# Designing a minibinder for ribosomal protein uS17

The target is small ribosomal subunit protein uS17 from Coxiellaceae.

Target sequence: MKNKKVVRIFSGIVTSRKMNDTIVVLIERKVKHSKYGKFIRRFKKLHVHCQGNKCQKGDVAIVRETRPISKTKSWVLVKVEKMLVKDV

Starting binder: SEEELEELKEEFYIVLNYAVYKIIERYGFVKLARRIKRAFLKDEEFDEEKLDVSDEAKEDIKSKISVLREYMEEIKNQ

Predicted complex (target, then binder):
């Protein structure tokens, strides 16, 4: 293959479950600070397709970008790392 | 509603633990991360401007604290 399409992959925490096989995953992204020109990390919520009961609130989810499944849903679950982020 | 408030509190706790985890994973600041968690659980003041850490770490921690404060305000307004 001469060209590889880069599929964006993020790690995040599952914060809620929505109807229609959707979870909300909080990830971190670097964004440019408009005033100072520095990059800062910010939390961003993604709507992720997760068919069935593959993950629960508080799980760490690995997600990847995909073609839009709906107007607001363009991410799918790759895998779950259960119980990694617990009450410390 | 009561259900919405409980879900918001649960979400807050999840995000708090995740923010604490990321501070430890990224910088190794275990004592600092625990101080932040305690401050939010007990609704105590925390002055992130006085942190003696690198500028990059300070901005990252300030951003996380800002998100957590937004959750606290939303919970209090319910």
């Amino acid at each position: 293959m001469k060209n590889k399409k880069v599929v964006r992959i993020f790690s995040g925490i599952v914060t809620s479950r929505k109807m229609n096989d959707t979870i909300v995953v909080l990830i971190e992204r670097k964004v440019k600070h408009s005033k100072y020109g520095k990059f800062i990390r910010r939390f961003k919520k993604l709507h992720v397709h997760c068919q069935g009961n593959k993950c629960q609130k508080g799980d760490v989810a690995i997600v990847r970008e995909t073609r839009p499944i709906s107007k607001t849903k363009s991410w799918v679950l790759v895998k779950v790392e259960k119980m990694l982020v617990k009450d410390v | 509603s009561e259900e919405e408030l409980e879900e918001l509190k649960e979400e807050f706790y999840i995000v708090l633990n995740y923010a604490v985890y990321k501070i430890i994973e990224r910088y190794g600041f275990v004592k600092l991360a625990r101080r932040i968690k305690r401050a939010f659980l007990k609704d105590e003041e925390f002055d992130e401007e006085k942190l003696d850490v690198s500028d990059e770490a300070k901005e990252d921690i300030k951003s996380k604290i800002s998100v957590l404060r937004e959750y606290m305000e939303e919970i209090k307004n319910q």

Every structure and every effect of a mutation is inferred from computational prediction, not measured.

## Along helices 1 and 3

Does predicted binding rise after the binder mutations Y21S and K64A?

Prediction: No, it falls sharply. Y21 rests against target V85, while K64 forms a salt bridge with target E28 and lies against F43. The mutant cannot be placed reliably. Both shorter side chains probably give up useful contacts, but their effects cannot be separated.

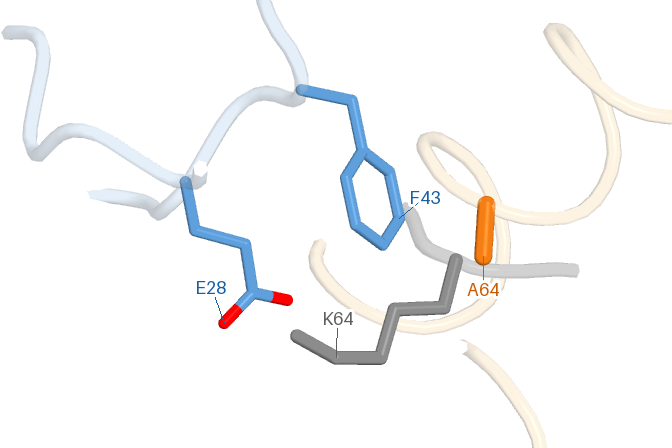
Binder K64A near target E28 and F43, with the old side chain gray, the new one orange and target residues blue. These views use one predicted model apiece and draw its polar contacts as dashes; some don't hold up in repeat predictions, and the text doesn't count them.

If we swap in E10D and K37A, does the binder hold on any differently?

Prediction: Yes, it loses much of its hold. D10 keeps the salt bridge to target K57, and A37 settles against target V88, which K37 only grazed. Although binder L16 and N17 also reach V88, contacts with target G58, E28 and R41 disappear elsewhere, suggesting an unfavorable shift.

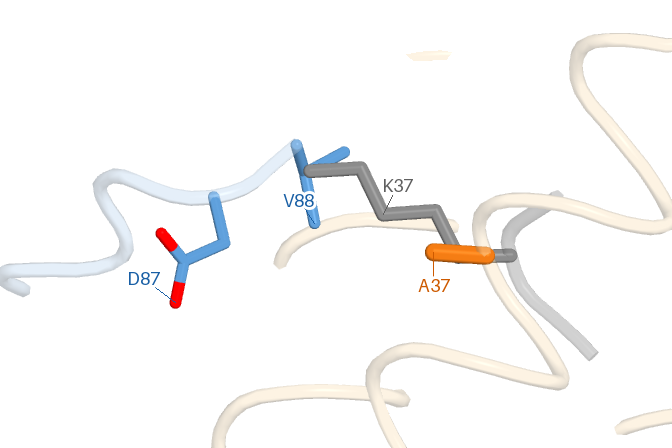
Binder K37A near target D87 and V88.

Does the Y13R, S63A mutant bind less or more avidly than the parent sequence, our best design so far?

Prediction: About equally avidly. Binder position 13 has no stable contact either way. A63 gives up serine's hydrogen bond to the backbone of target R41, so that bond seems dispensable. The starting binder remains the parent sequence.

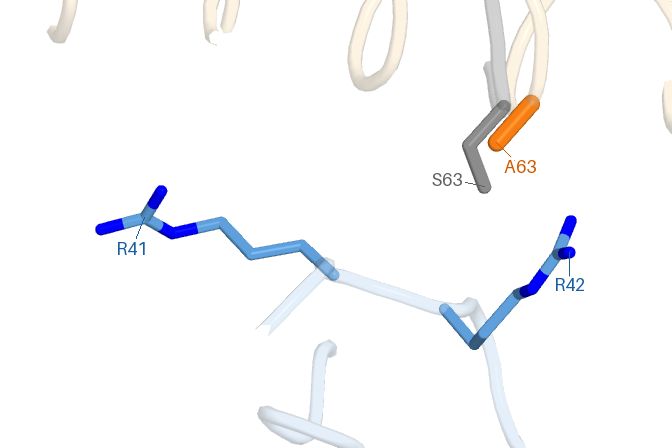
Binder S63A near target R41 and R42.

Does pairing K22L with S63A make binding tighter or looser?

Prediction: Tighter. Binder position 22 moves from target E28 to F43, whose aromatic ring is a plausible partner for nonpolar leucine. A63 again only brushes target R41, and binder E56 loses its salt bridge to R41. Neither mutation is tested alone, and both enter the parent sequence.

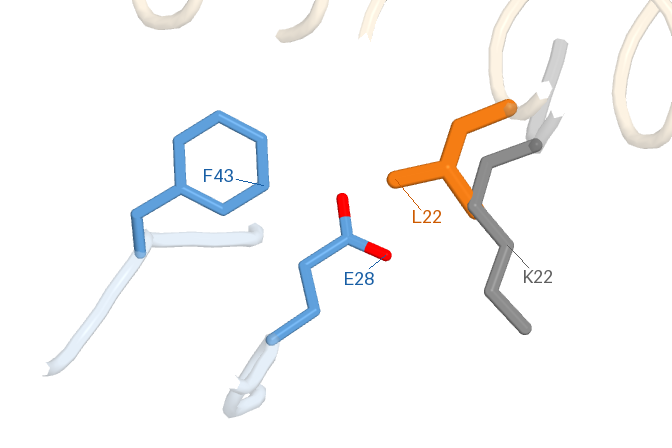
Binder K22L near target E28 and F43.

## Facing the target's strands

Do E11R and V67I leave the target bound more firmly?

Prediction: No, far less firmly. E11 lies against target T15 and pairs with K45, whereas R11 merely skims T15. Putting a positive charge near that lysine is a likely cost. I67 keeps valine's contact with target F43, but binder K64 loses its own, so either mutation may contribute.

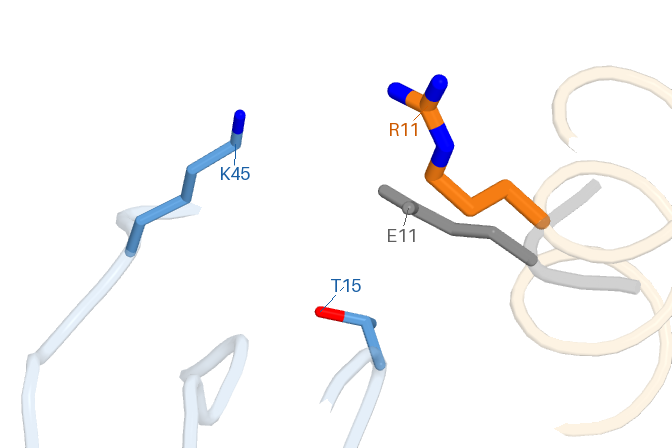
Binder E11R near target T15 and K45.

Is binding gained or reduced with V15F and R26Y?

Prediction: Greatly reduced. F15 keeps valine's contact with target L26 and adds F43, while binder Y18 and L22 lose that ring, perhaps through crowding. Neutral Y26 cannot replace arginine's salt bridge to target E28 and finds no lasting partner.

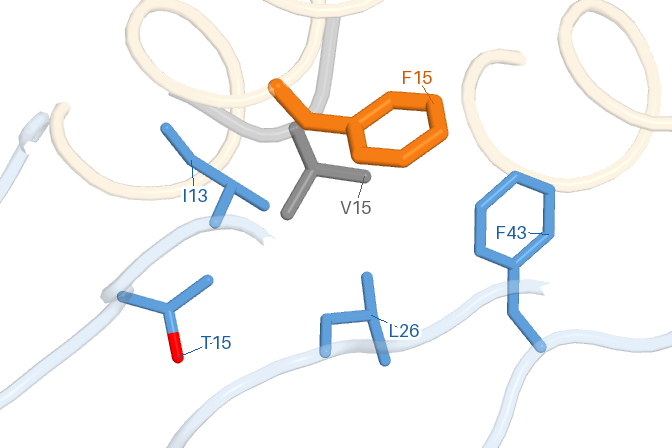
Binder V15F among target I13, T15, L26 and F43.

Does binding rise after K31R and M72Q?

Prediction: No, it stays about flat. Neither binder position engages the target consistently, before or after. The salt bridge from binder E56 to target R41 returns without evident benefit, and the parent sequence stays.

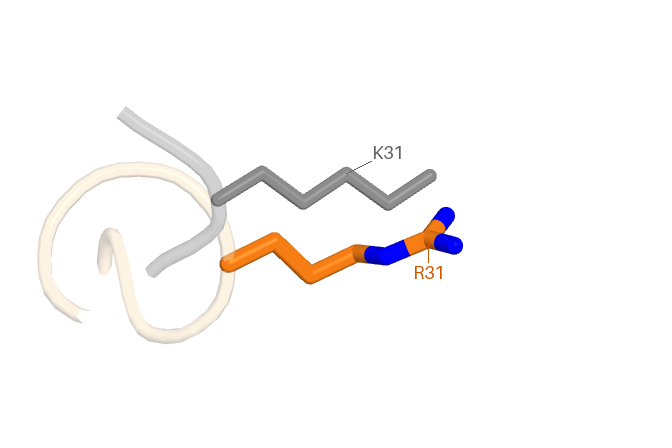
Binder K31R, with no target residue close enough to draw.

With E11V and R26A, does the binder's grip change?

Prediction: Yes, it weakens greatly. The mutant has no dependable modelled position. Valine and alanine cannot form the parent's salt bridges to target K45 and E28, which suggests that one or both pairings help to seat helix 1.

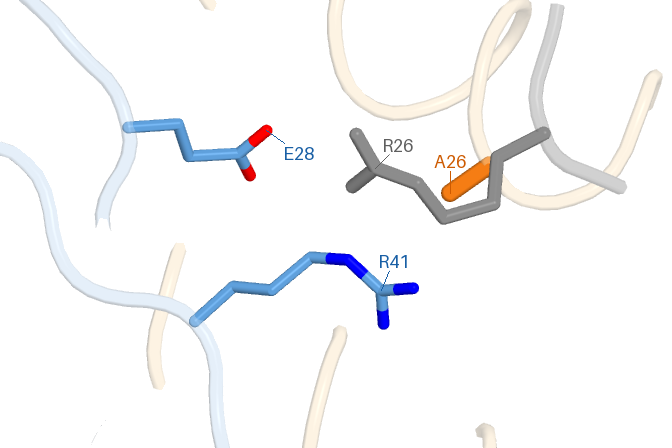
Binder R26A near target E28 and R41, with the mutant laid onto the parent's pose.

Does the V15I, D60Q mutant bind less or more avidly?

Prediction: Far less avidly. In the parent, V15 meets target L26, and D60 lies against target R41, near the like-charged E28. Isoleucine adds bulk, and glutamine removes a charge that may suit R41. With the mutant's placement uncertain, both explanations remain tentative.

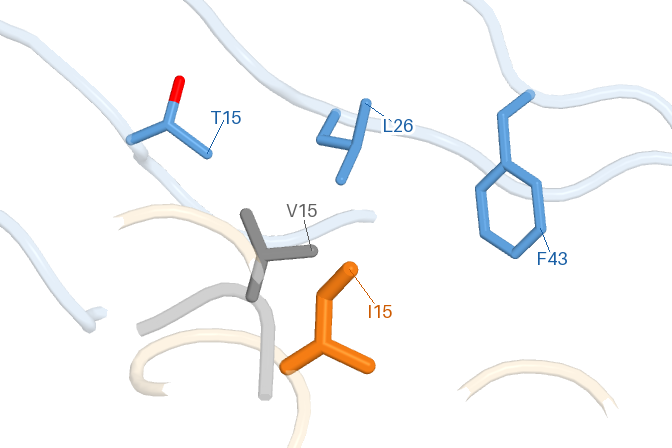
Binder V15I near target T15, L26 and F43.

## Around target R41 and the C-terminal tail

Do N17Q and A63D make binding tighter or looser than in the parent sequence?

Prediction: Neither; it binds about as well. Q17, like asparagine, only grazes the target's tail around V85. Where A63 brushed target R41, D63 forms a salt bridge with R42, and binder E56 regains its bridge to R41. These pairings may only repay the cost of shedding water, and neither mutation is kept.

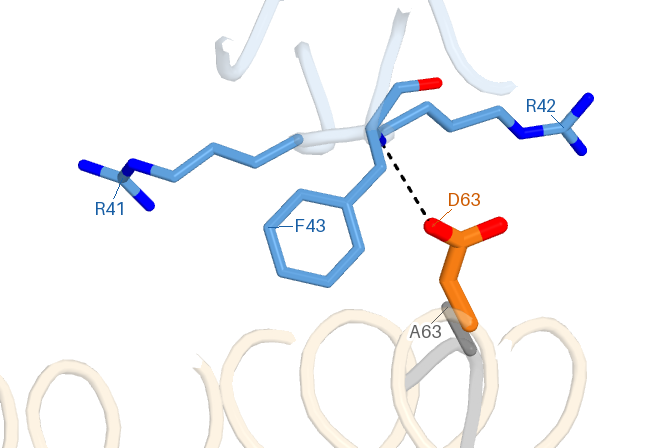
Binder A63D near target R41, R42 and F43.

Is the target held more firmly with E56Y and A63W?

Prediction: No, much less firmly. Previously unengaged, binder position 56 now forms a hydrogen bond to target R41. W63 leans on target R42 and F43, going well beyond alanine's light touch on R41. These added contacts do not explain the loss.

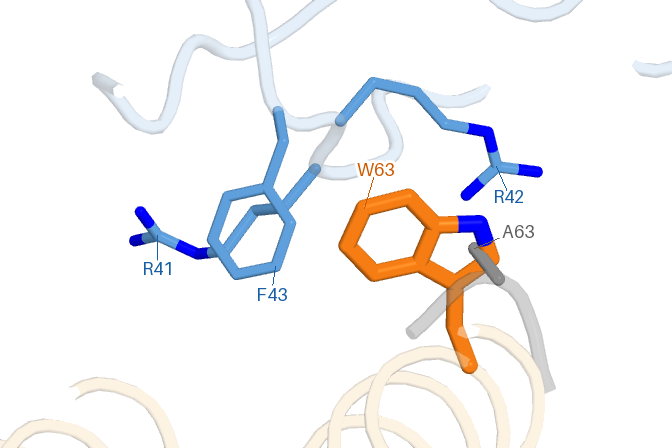
Binder A63W near target R41, R42 and F43.

Is binding gained or reduced with Y21F and R26K?

Prediction: Reduced. F21 meets target M83 more fully than tyrosine did. K26 keeps the salt bridge to target E28 but no longer rests on R41, while staying near its positive charge. Binder Y18, L22 and K64 all lose target F43, so even these conservative changes may disturb the fit.

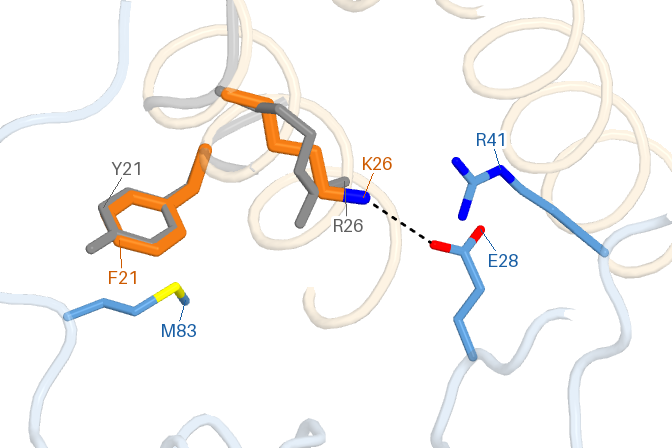
Binder R26K and Y21F near target E28, R41 and M83, with the old binder laid onto the new pose.

## The middle of helix 1 and the binder's periphery

Does binding rise after E11L and R26W?

Prediction: No, it falls steeply. No reliable arrangement emerges for this mutant. Large hydrophobic residues fare poorly here, as the smaller valine and alanine did, consistent with a need for charged partners opposite target K45, E28 or both.

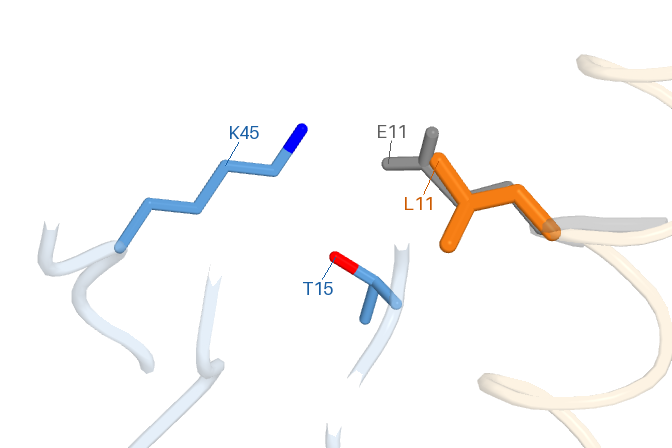
Binder E11L near target T15 and K45, with the mutant laid onto the parent's pose.

If we introduce I14E and E56D, does the binder hold on differently?

Prediction: Yes, far more weakly. I14 nestles among target I13, T15, K57 and G58, while E56 has no persistent partner. The mutant's contacts are uncertain, but burying a charge where isoleucine sat is a plausible penalty.

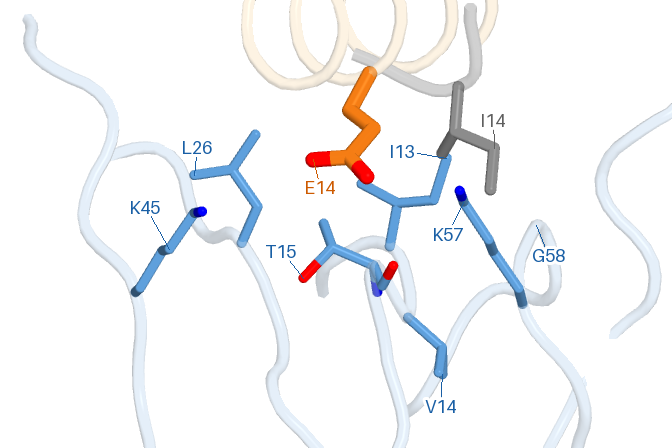
Binder I14E among target residues including I13, T15, K57 and G58.

Does the A19M, E44L mutant bind less or more avidly?

Prediction: More avidly. A19 scarcely reaches target F43, whereas the longer, flexible methionine lies against it. Binder Y18 and L22 lose that ring, and binder I24 loses target V88. Methionine may cover F43 better, although L44, in a binder loop and without stable target contact before or after, could help indirectly. Both mutations join the parent sequence.

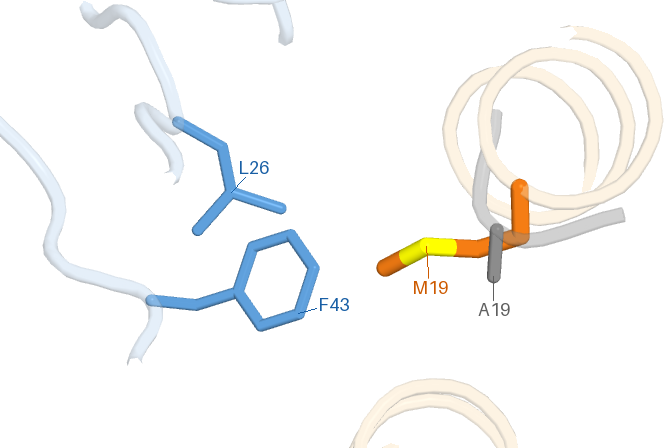
Binder A19M near target L26 and F43.

Do E45P and K58R tighten or loosen binding?

Prediction: Neither; it is about the same. These binder positions, in a loop and helix 3 respectively, make no sustained target contact in either form. Neither mutation is carried forward.

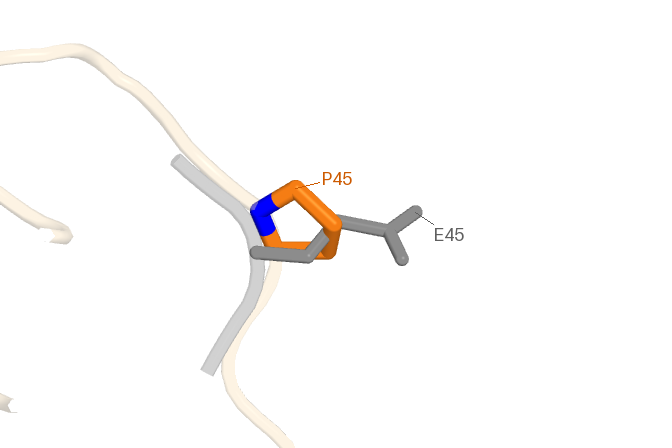
Binder E45P, with no target residue close enough to draw.

## The whole interface

The best design carries A19M, K22L, E44L and S63A. It has a confidently modelled interface and is predicted to bind far better than the start.

Final binder: SEEELEELKEEFYIVLNYMVYLIIERYGFVKLARRIKRAFLKDLEFDEEKLDVSDEAKEDIKAKISVLREYMEEIKNQ

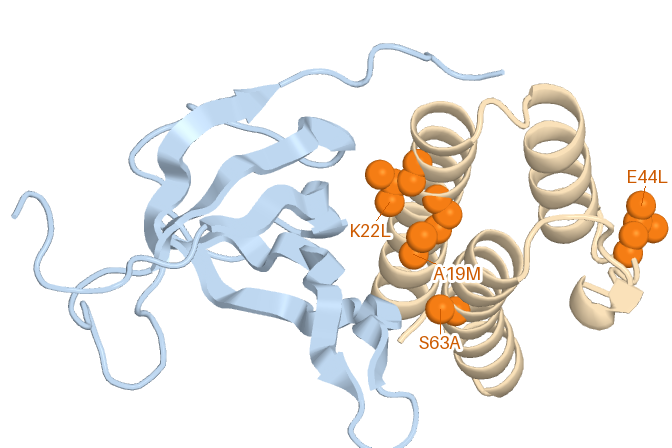
The final complex, with the target pale blue, the binder pale orange and side chains that differ from the start as orange spheres.

The predictions favor a nonpolar face on helix 1 laid across the target's strands. Binder I14 and Y18 cover the area around target I13, compact V15 meets target L26, and aromatic Y21 reaches target M83 and V85. Target F43 is covered by binder M19, K64 and V67. Leucine at binder position 22 belongs to a favorable pair, though it no longer lies against F43 in the final model.

Around this face, they favor complementary charges: acidic binder residues at 10 and 11 for target K57 and K45, R26 and K64 for target E28, and D60 for target R41. Because mutations come in pairs, these individual preferences are inferences.

The predictions argue against removing or reversing those charges, putting a charge at binder position 14, enlarging V15, or adding aromatic bulk at 56 and 63 together. Even mutants containing the charge-preserving E10D or R26K fare worse, and extra contacts near target R42 or V88 bring no predicted gain in the pairs tried.